Side-chain swaps in a nanobody against Cmr5

The target was the CRISPR type III-B/RAMP module-associated protein Cmr5 from Thermodesulfobacteriota.

Target sequence: MPNLEQERAAYAWGCVQERDICTTDYVKLSKSAPALVMGNGLMQTLAFFKSKNKDHHNNLNLHIMNWLAQRFLGRQTTDFHQIMNFLHGKDSSVYRLATEETMELLRWIRQFAAAVNDSGE

Starting nanobody, numbered sequentially along the chain: QVQLAETGGGLVQPGGARTLSCAASESISSAFYTGWYRQAPGKPRELVAEIRISDRIRYGDSLKGRFTISRDNAANTVNLQMNNLAPEDTALYYCNALMFPGPRIRRYWGQGTQVTVSS

Predicted complex (target, then binder):
């Protein structure tokens, strides 16, 4: 298997390939999401997207949560309740690692989403 | 792999009604989108109705009011109630879900169920 950075990039590339998901609104959100995580924290950002309940908020949330499920829970999918219980119930070192994973993922998603959208999607 | 199995198709009189059902082999409660498409002979596949994870529903043009989609998460099914059917509704109807599991997000399609409206 490729190293973690390559796995993360491949996952992010897969996330943006579906044109019903990677919309103009999704691209705009992906640009602001890293700042929201850094400024407000991972759990608060996931909760904020859930509360907005628009397609692009839910879709980006699912992309983030499913990545964390793969990296930390050994499964391919999760839901909001399960991921919040995981983040709430872990010590600060696990929460910090999950935040770092999210930030690294969002760098790839932002770049790939913009690239796919710019190419005439 | 996600498997989708449609039931409920068949021959129906104009003005009649029919309910299509789609059973999924994986949980659809976390699917991005779940819905129904149709393809009439010689025409492109078109959206009939789609439920988002937010529970928002999108209907194809001119189909709202006659067609109603619902999702039953406990039964893991997506159902399409069709009313006041006309010959133009004759098509192969496909269940669809946009979801994991698998190596990446995919649109999964059923085999399709034929609905034929004859005068």
């Amino acid at each position: 298997m490729p190293n973690l950075e390559q796995e993360r990039a491949a996952y992010a590339w897969g996330c943006v390939q579906e044109r019903d998901i990677c919309t103009t609104d999704y691209v705009k959100l992906s640009k602001s999401a890293p700042a929201l995580v850094m400024g407000n924290g991972l759990m608060q950002t996931l909760a904020f997207f859930k509360s907005k309940n628009k397609d692009h908020h839910n879709n980006l949330n699912l992309h983030i949560m499913n990545w964390l499920a793969q990296r930390f829970l050994g499964r391919q999918t999760t839901d909001f309740h399960q991921i919040m219980n995981f983040l709430h119930g872990k010590d600060s070192s696990v929460y910090r690692l999950a935040t770092e994973e999210t930030m690294e993922l969002l760098r790839w998603i932002r770049q790939f989403a913009a690239a796919v959208n710019d190419s005439g999607e | 792999q996600v498997q989708l199995a449609e039931t409920g198709g068949g021959l129906v009189q104009p003005g009649g009604a029919r309910t299509l059902s789609c059973a999924a082999s994986e949980s659809i409660s976390s699917a991005f989108y779940t819905g129904w498409y149709r393809q009439a002979p010689g025409k492109p596949r078109e959206l009939v109705a789609e439920i988002r994870i937010s529970d928002r529903i999108r209907y194809g043009d001119s189909l709202k009011g006659r067609f109603t989609i619902s999702r039953d998460n406990a039964a893991n099914t997506v159902n399409l109630q069709m009313n006041n059917l006309a010959p133009e509704d004759t098509a192969l109807y496909y269940c669809n879900a946009l979801m994991f599991p698998g190596p990446r997000i995919r649109r999964y399609w059923g085999q399709g169920t034929q609905v034929t409206v004859s005068s």

All structures and binding effects described here were predicted by computation, and none was measured.

Round 1 tried R56Y in CDR2, a swap predicted to be strongly detrimental to binding. The arginine had formed a salt bridge with target D55 and a hydrogen bond to the backbone of target N53, despite the like charge of target K54 nearby. The variant could not be placed reliably, perhaps because a neutral tyrosine cannot replace that charge pair. The starting sequence remained the baseline.

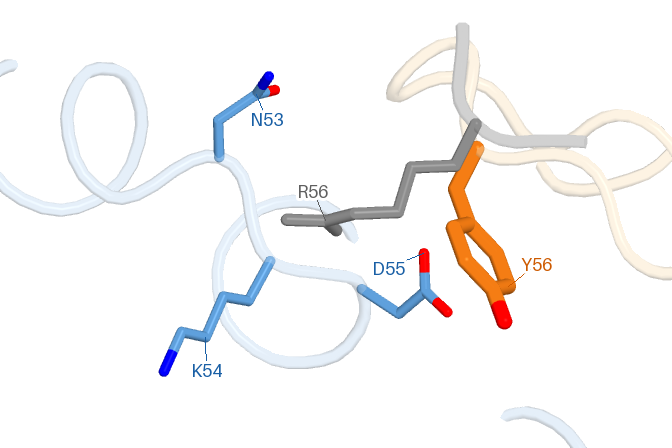
R56Y beside target N53, K54 and D55, with the old side chain gray, the new one orange and target residues blue. Each close-up shows one of several predicted models, with close polar atoms joined by dashes; the discussion ignores those that don't recur across predictions.

In round 2, L98D+F100G in CDR3 seemed to hurt modelled binding badly. Binder L98 had rested against target E18 and I21, and binder F100 against target Y11, N66 and T77. No dependable complex emerged, and the pair was dropped. Removing an aromatic ring and bringing a carboxylate near target E18 were both plausible causes.

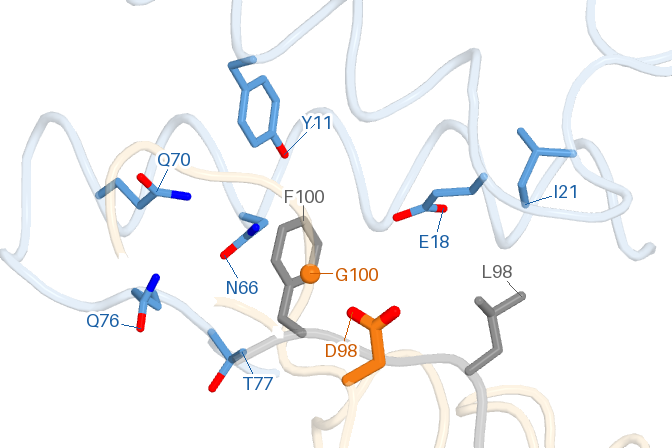
L98D+F100G with target residues including Y11, E18, I21, N66 and T77.

The sequence containing S30N, in round 3, was predicted to bind more tightly. This CDR1 serine had only grazed target L62 and T78. Asparagine lay against T78 and formed a backbone hydrogen bond with it, which apparently outweighed the lost contact between binder F100 and target T77. S30N entered the baseline.

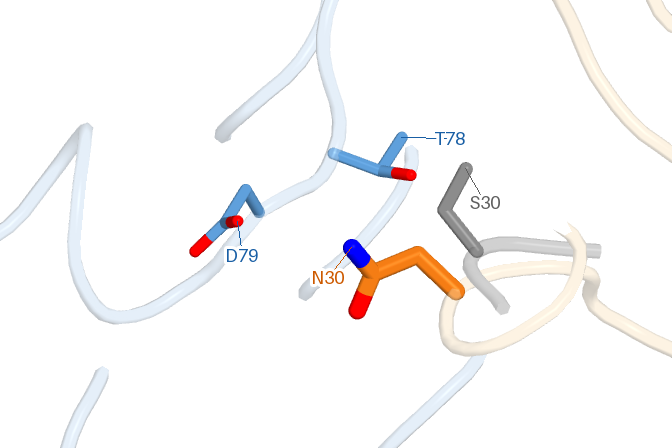
S30N beside target T78 and D79.

For predicted binding, G102A+R107K in round 4 was highly detrimental. Binder G102 had made a backbone hydrogen bond to target Q76, and binder R107 a salt bridge with target D20. Alanine restricts the backbone more than glycine, while lysine keeps arginine's charge but loses its forked geometry. Either might have mattered, but the variant gave no trustworthy structure and was discarded.

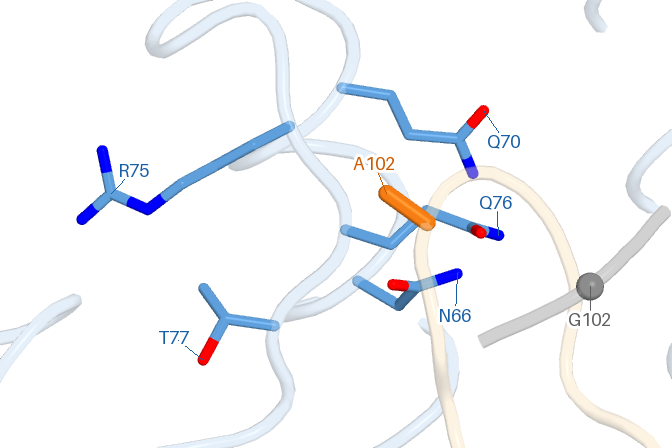
G102A laid onto the earlier pose, near target N66, Q70 and Q76.

Round 5 combined R52N+I105F, which appeared to weaken computed binding severely. Binder R52 had paired with the negative charge of target D55, and binder I105 had touched target H63. With no reliable placement for the variant, a lost salt bridge and crowding by the larger ring remained equally possible explanations. Neither swap was kept.

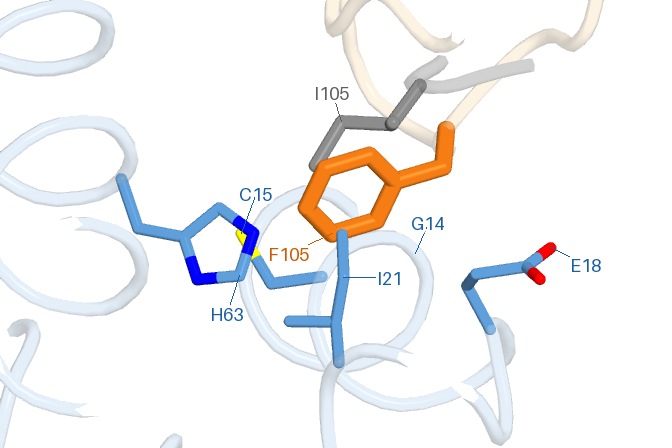
I105F laid onto the earlier pose, near target C15, E18, I21 and H63.

In round 6, the sequence containing I53L+P101G was predicted to bind much more tightly. Binder L53 met target N58 and L62, just as isoleucine had, while glycine gave up the proline's contact with target Q76. Around it, the CDR3 contacts changed: the backbone hydrogen bond of binder G102 moved from target Q76 to N66, and binder F100 replaced I105 against target H63. Binder Y33 also gained a hydrogen bond to the backbone of target I21. Removing a rigid proline may have let the loop settle, although neither swap was tested alone. Both joined the baseline.

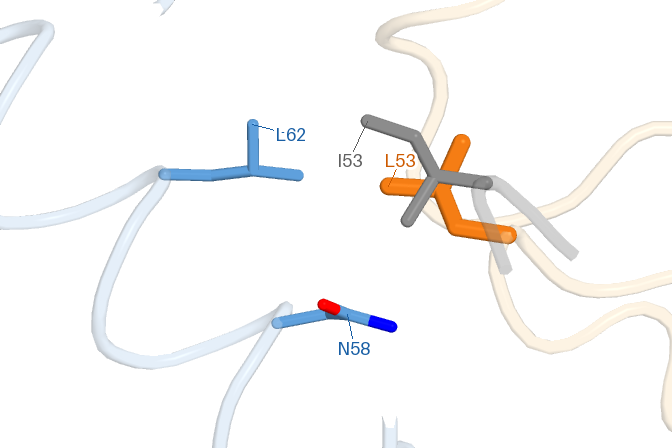
I53L beside target N58 and L62.

Round 7 introduced N30G+G102Y, which was detrimental to predicted binding. Binder N30 had leaned on target T78, which glycine hardly reached. Binder Y102 lost the glycine's backbone hydrogen bond to target N66 and found no lasting partner for its ring. New polar contacts elsewhere apparently did not compensate, and the baseline stood.

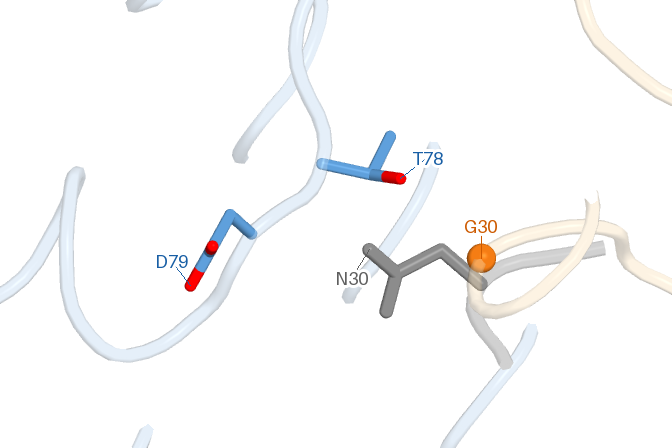
N30G beside target T78 and D79.

Y33G, in round 8, seemed to help modelled binding. The CDR1 tyrosine had lain against target D20 and I21 and hydrogen-bonded to their backbones, and glycine kept none of this. However, binder R52 gained a hydrogen bond to the backbone of target D20, binder I105 reached target I21, and binder R107 formed a salt bridge with target E18. The ring may have been keeping its neighbours from a better arrangement, so even a well-connected residue can be worth testing. Y33G was carried forward.

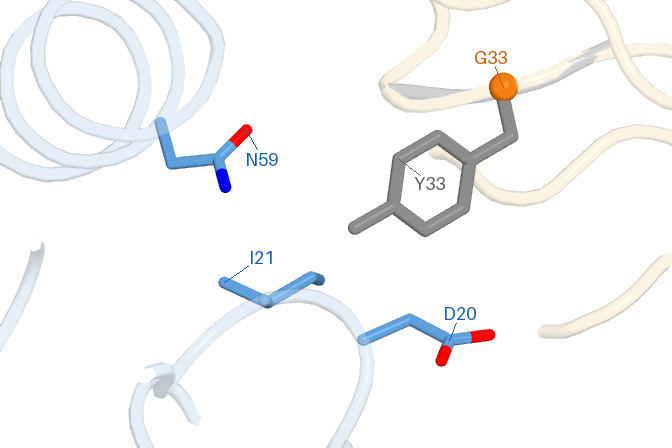
Y33G beside target D20, I21 and N59.

The round 9 sequence, containing S54H in CDR2, was expected to bind more loosely. Serine had fitted against target N53 and K54 and hydrogen-bonded to D55. Histidine bonded to target N53 and N58 instead, while binder F100 lost touch with target L62, H63 and T78. The bulkier residue may have made its local bonds at the expense of the fit of CDR3, and serine was retained.

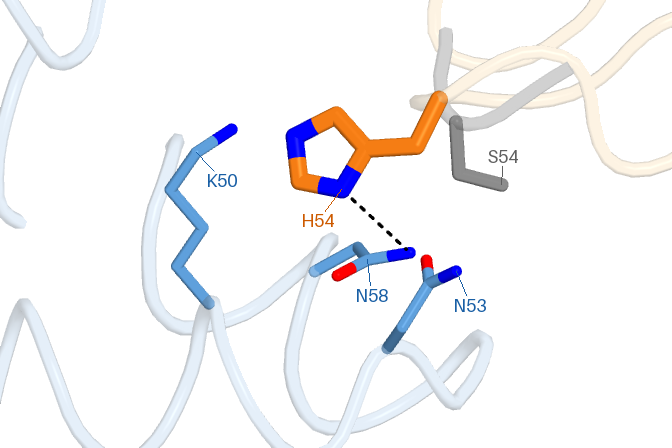
S54H near target K50, N53 and N58, with the old binder laid onto the new pose.

In round 10, R52Q+P103V was very detrimental to computed binding. Binder R52 had by now touched both target D20 and D55, holding D20 through a salt bridge and a hydrogen bond to its backbone. Binder P103 had only skimmed the target. The lost charge was an obvious suspect, but proline may also have shaped CDR3, and no credible complex was available to decide. The pair was rejected.

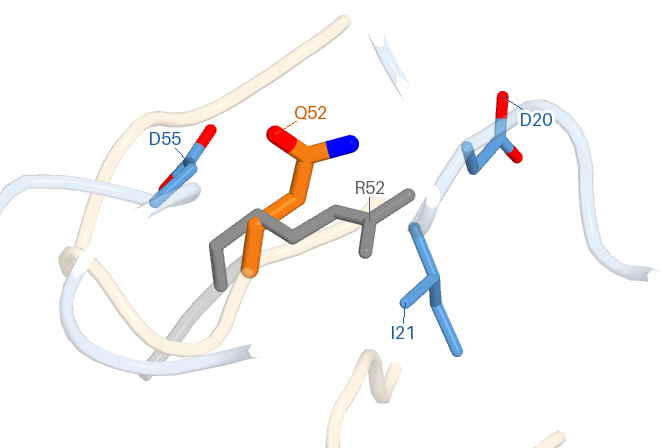
R52Q laid onto the earlier pose, near target D20, I21 and D55.

Round 11 tested L98I, which seemed to hurt predicted binding. Leucine had sat against target E18 and I21, whereas isoleucine merely brushed D20 and I21. Binder I105 also moved from target I21 to H63. The two side chains are isomers, so the site probably distinguished their branching. Leucine stayed.

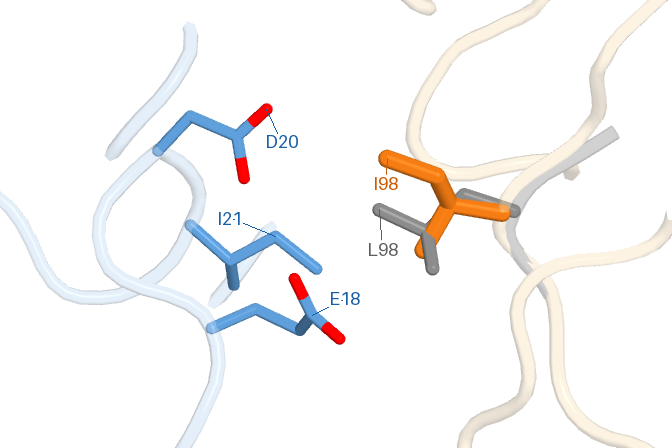
L98I beside target E18, D20 and I21.

With T34M+I105H, in round 12, the nanobody was predicted to bind more tightly. Binder residue 34 made no persistent target contact in either form. Binder H105 kept the isoleucine's contacts with target C15 and I21, added E18 and hydrogen-bonded to H63, as might suit a polar ring on a partly polar surface. The nanobody also shifted, bringing its E26 to target T77 and its S27 and S29 to target D79, while its E50 left the like charge of target D20. The gain could not be assigned to one swap, and both entered the baseline.

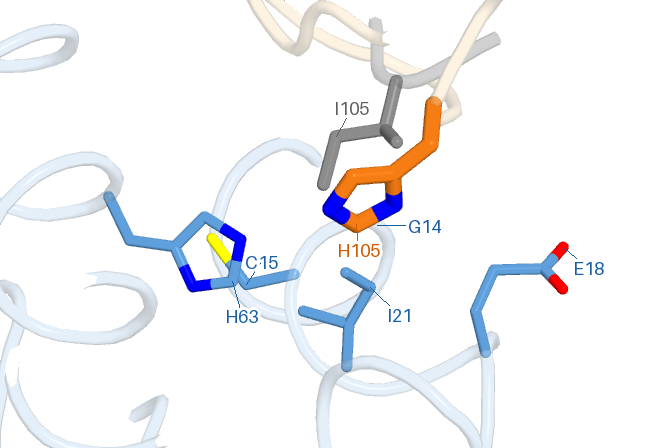
I105H among target G14, C15, E18, I21 and H63.

For modelled binding, S29D+G101H in round 13 was strongly detrimental. Aspartate lost the serine's contact with target D79, possibly through charge repulsion. Histidine lost the glycine's backbone hydrogen bond to target Q70 and scarcely reached Q76. The nanobody moved, breaking CDR1 hydrogen bonds to target T77 and D79, and both swaps were set aside.

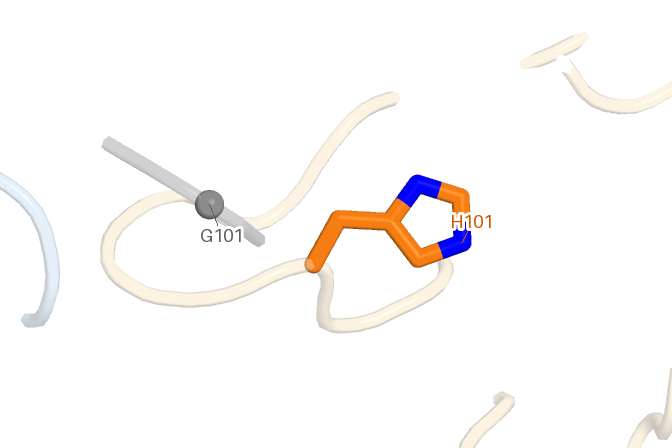
G101H with the old binder laid onto the new pose and no target residue close enough to draw.

F32L, in round 14, appeared to damage predicted binding greatly. The CDR1 phenylalanine had spanned target I21, N59, L62 and H63, but leucine reached only L62. The binder shifted and lost the contacts of its E26, S27 and S29. Hydrophobicity alone seemed insufficient where a broad ring had linked a target loop and helix, so phenylalanine was kept.

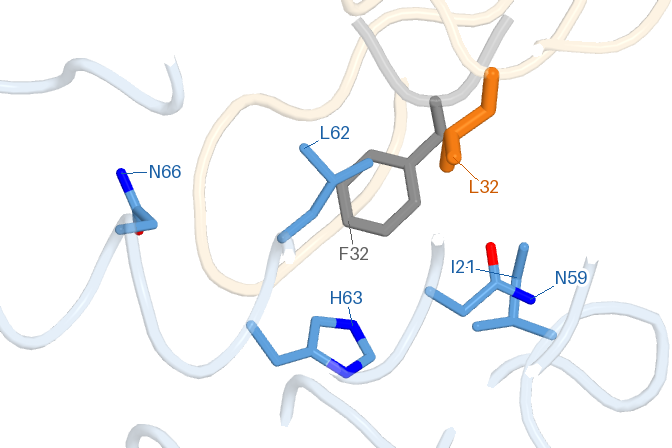
F32L among target I21, N59, L62, H63 and N66.

In round 15, the sequence containing H105Q was computed to bind more loosely. Glutamine preserved the hydrogen bond to target H63 but lost the packing against C15, E18 and I21, and the pose again moved. This suggested that the ring's surface mattered beyond its hydrogen bond. Histidine remained in the baseline.

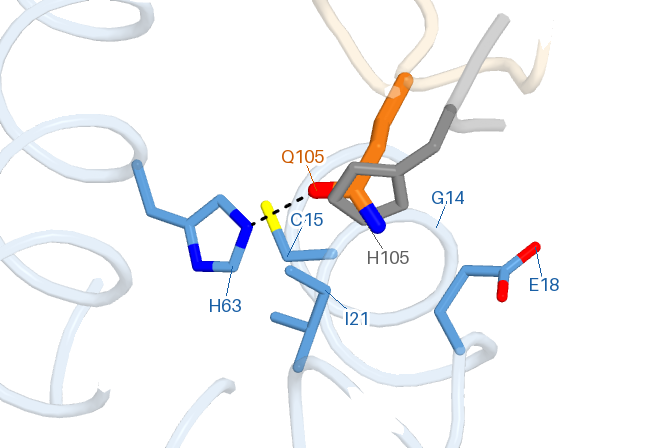
H105Q among target G14, C15, E18, I21 and H63.

Round 16 paired S54H+G101S, predicted to be highly detrimental to binding. As in round 9, binder H54 exchanged a hydrogen bond with target D55 for one with N58. Binder S101 lost the backbone bond to target Q70, and CDR1 contacts were lost as the pose shifted. Histidine had already been unfavorable alone, though in an earlier baseline, so the share due to G101S was uncertain. Neither was adopted.

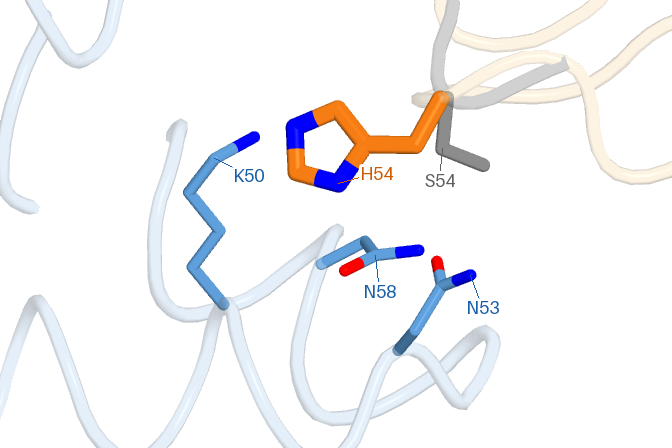
S54H near target K50, N53 and N58, with the old binder superimposed on the new pose.

R56N, in round 17, seemed to hurt modelled binding severely. Arginine had formed a salt bridge with target D55, which the shorter, neutral asparagine hardly touched. Binder R52 took up a bridge to D55, but the shifted nanobody lost CDR1 contacts with target T77 and D79. Together with round 1, this pointed to a need for reach and positive charge at binder position 56. The swap was dropped.

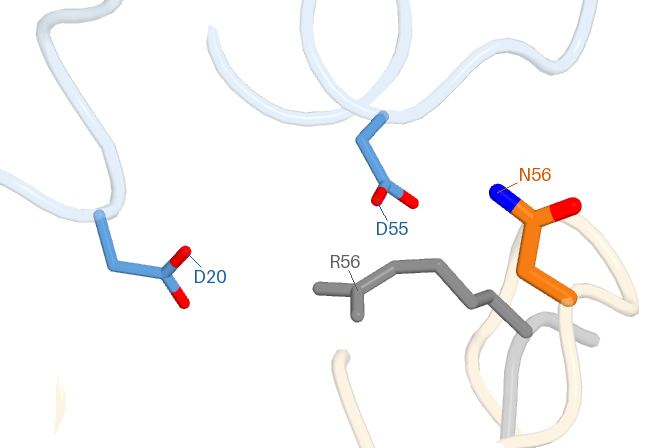
R56N near target D20 and D55.

The best design was therefore the baseline set in round 12, carrying S30N+Y33G+T34M+I53L+P101G+I105H. It was predicted to bind far better than the starting nanobody, with a confidently modelled interface.

Final sequence: QVQLAETGGGLVQPGGARTLSCAASESISNAFGMGWYRQAPGKPRELVAEIRLSDRIRYGDSLKGRFTISRDNAANTVNLQMNNLAPEDTALYYCNALMFGGPRHRRYWGQGTQVTVSS

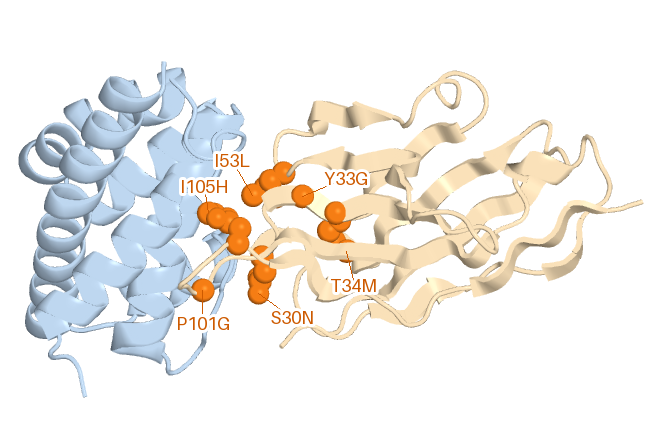
The final complex, with the target pale blue, the binder pale orange and side chains that differ from the start as orange spheres.

Overall, the predictions favored rings against the target's helices: binder F32 across target I21, N59, L62 and H63, binder F100 against target Y11, G14, C15 and H63, and binder H105 combining packing with a hydrogen bond to target H63. In CDR2 they favored arginines at 52 and 56, facing target D20 and D55, with an aliphatic residue at binder position 53 and a small hydrogen-bonding serine at 54. Polar CDR1 residues, including N30, held the target loop from T77 to D79. Glycine suited binder position 33 and leucine position 98, while the case for glycines at 101 and 102 rested on paired swaps.

The predictions disfavored neutral replacements for binder R56, loss of the ring at 32 or 105, a bulky histidine at 54 and altered branching at 98. Less certainly, because the swaps came in pairs, they also argued against removing binder R52 or F100 and against placing acidic side chains opposite target E18 or D79.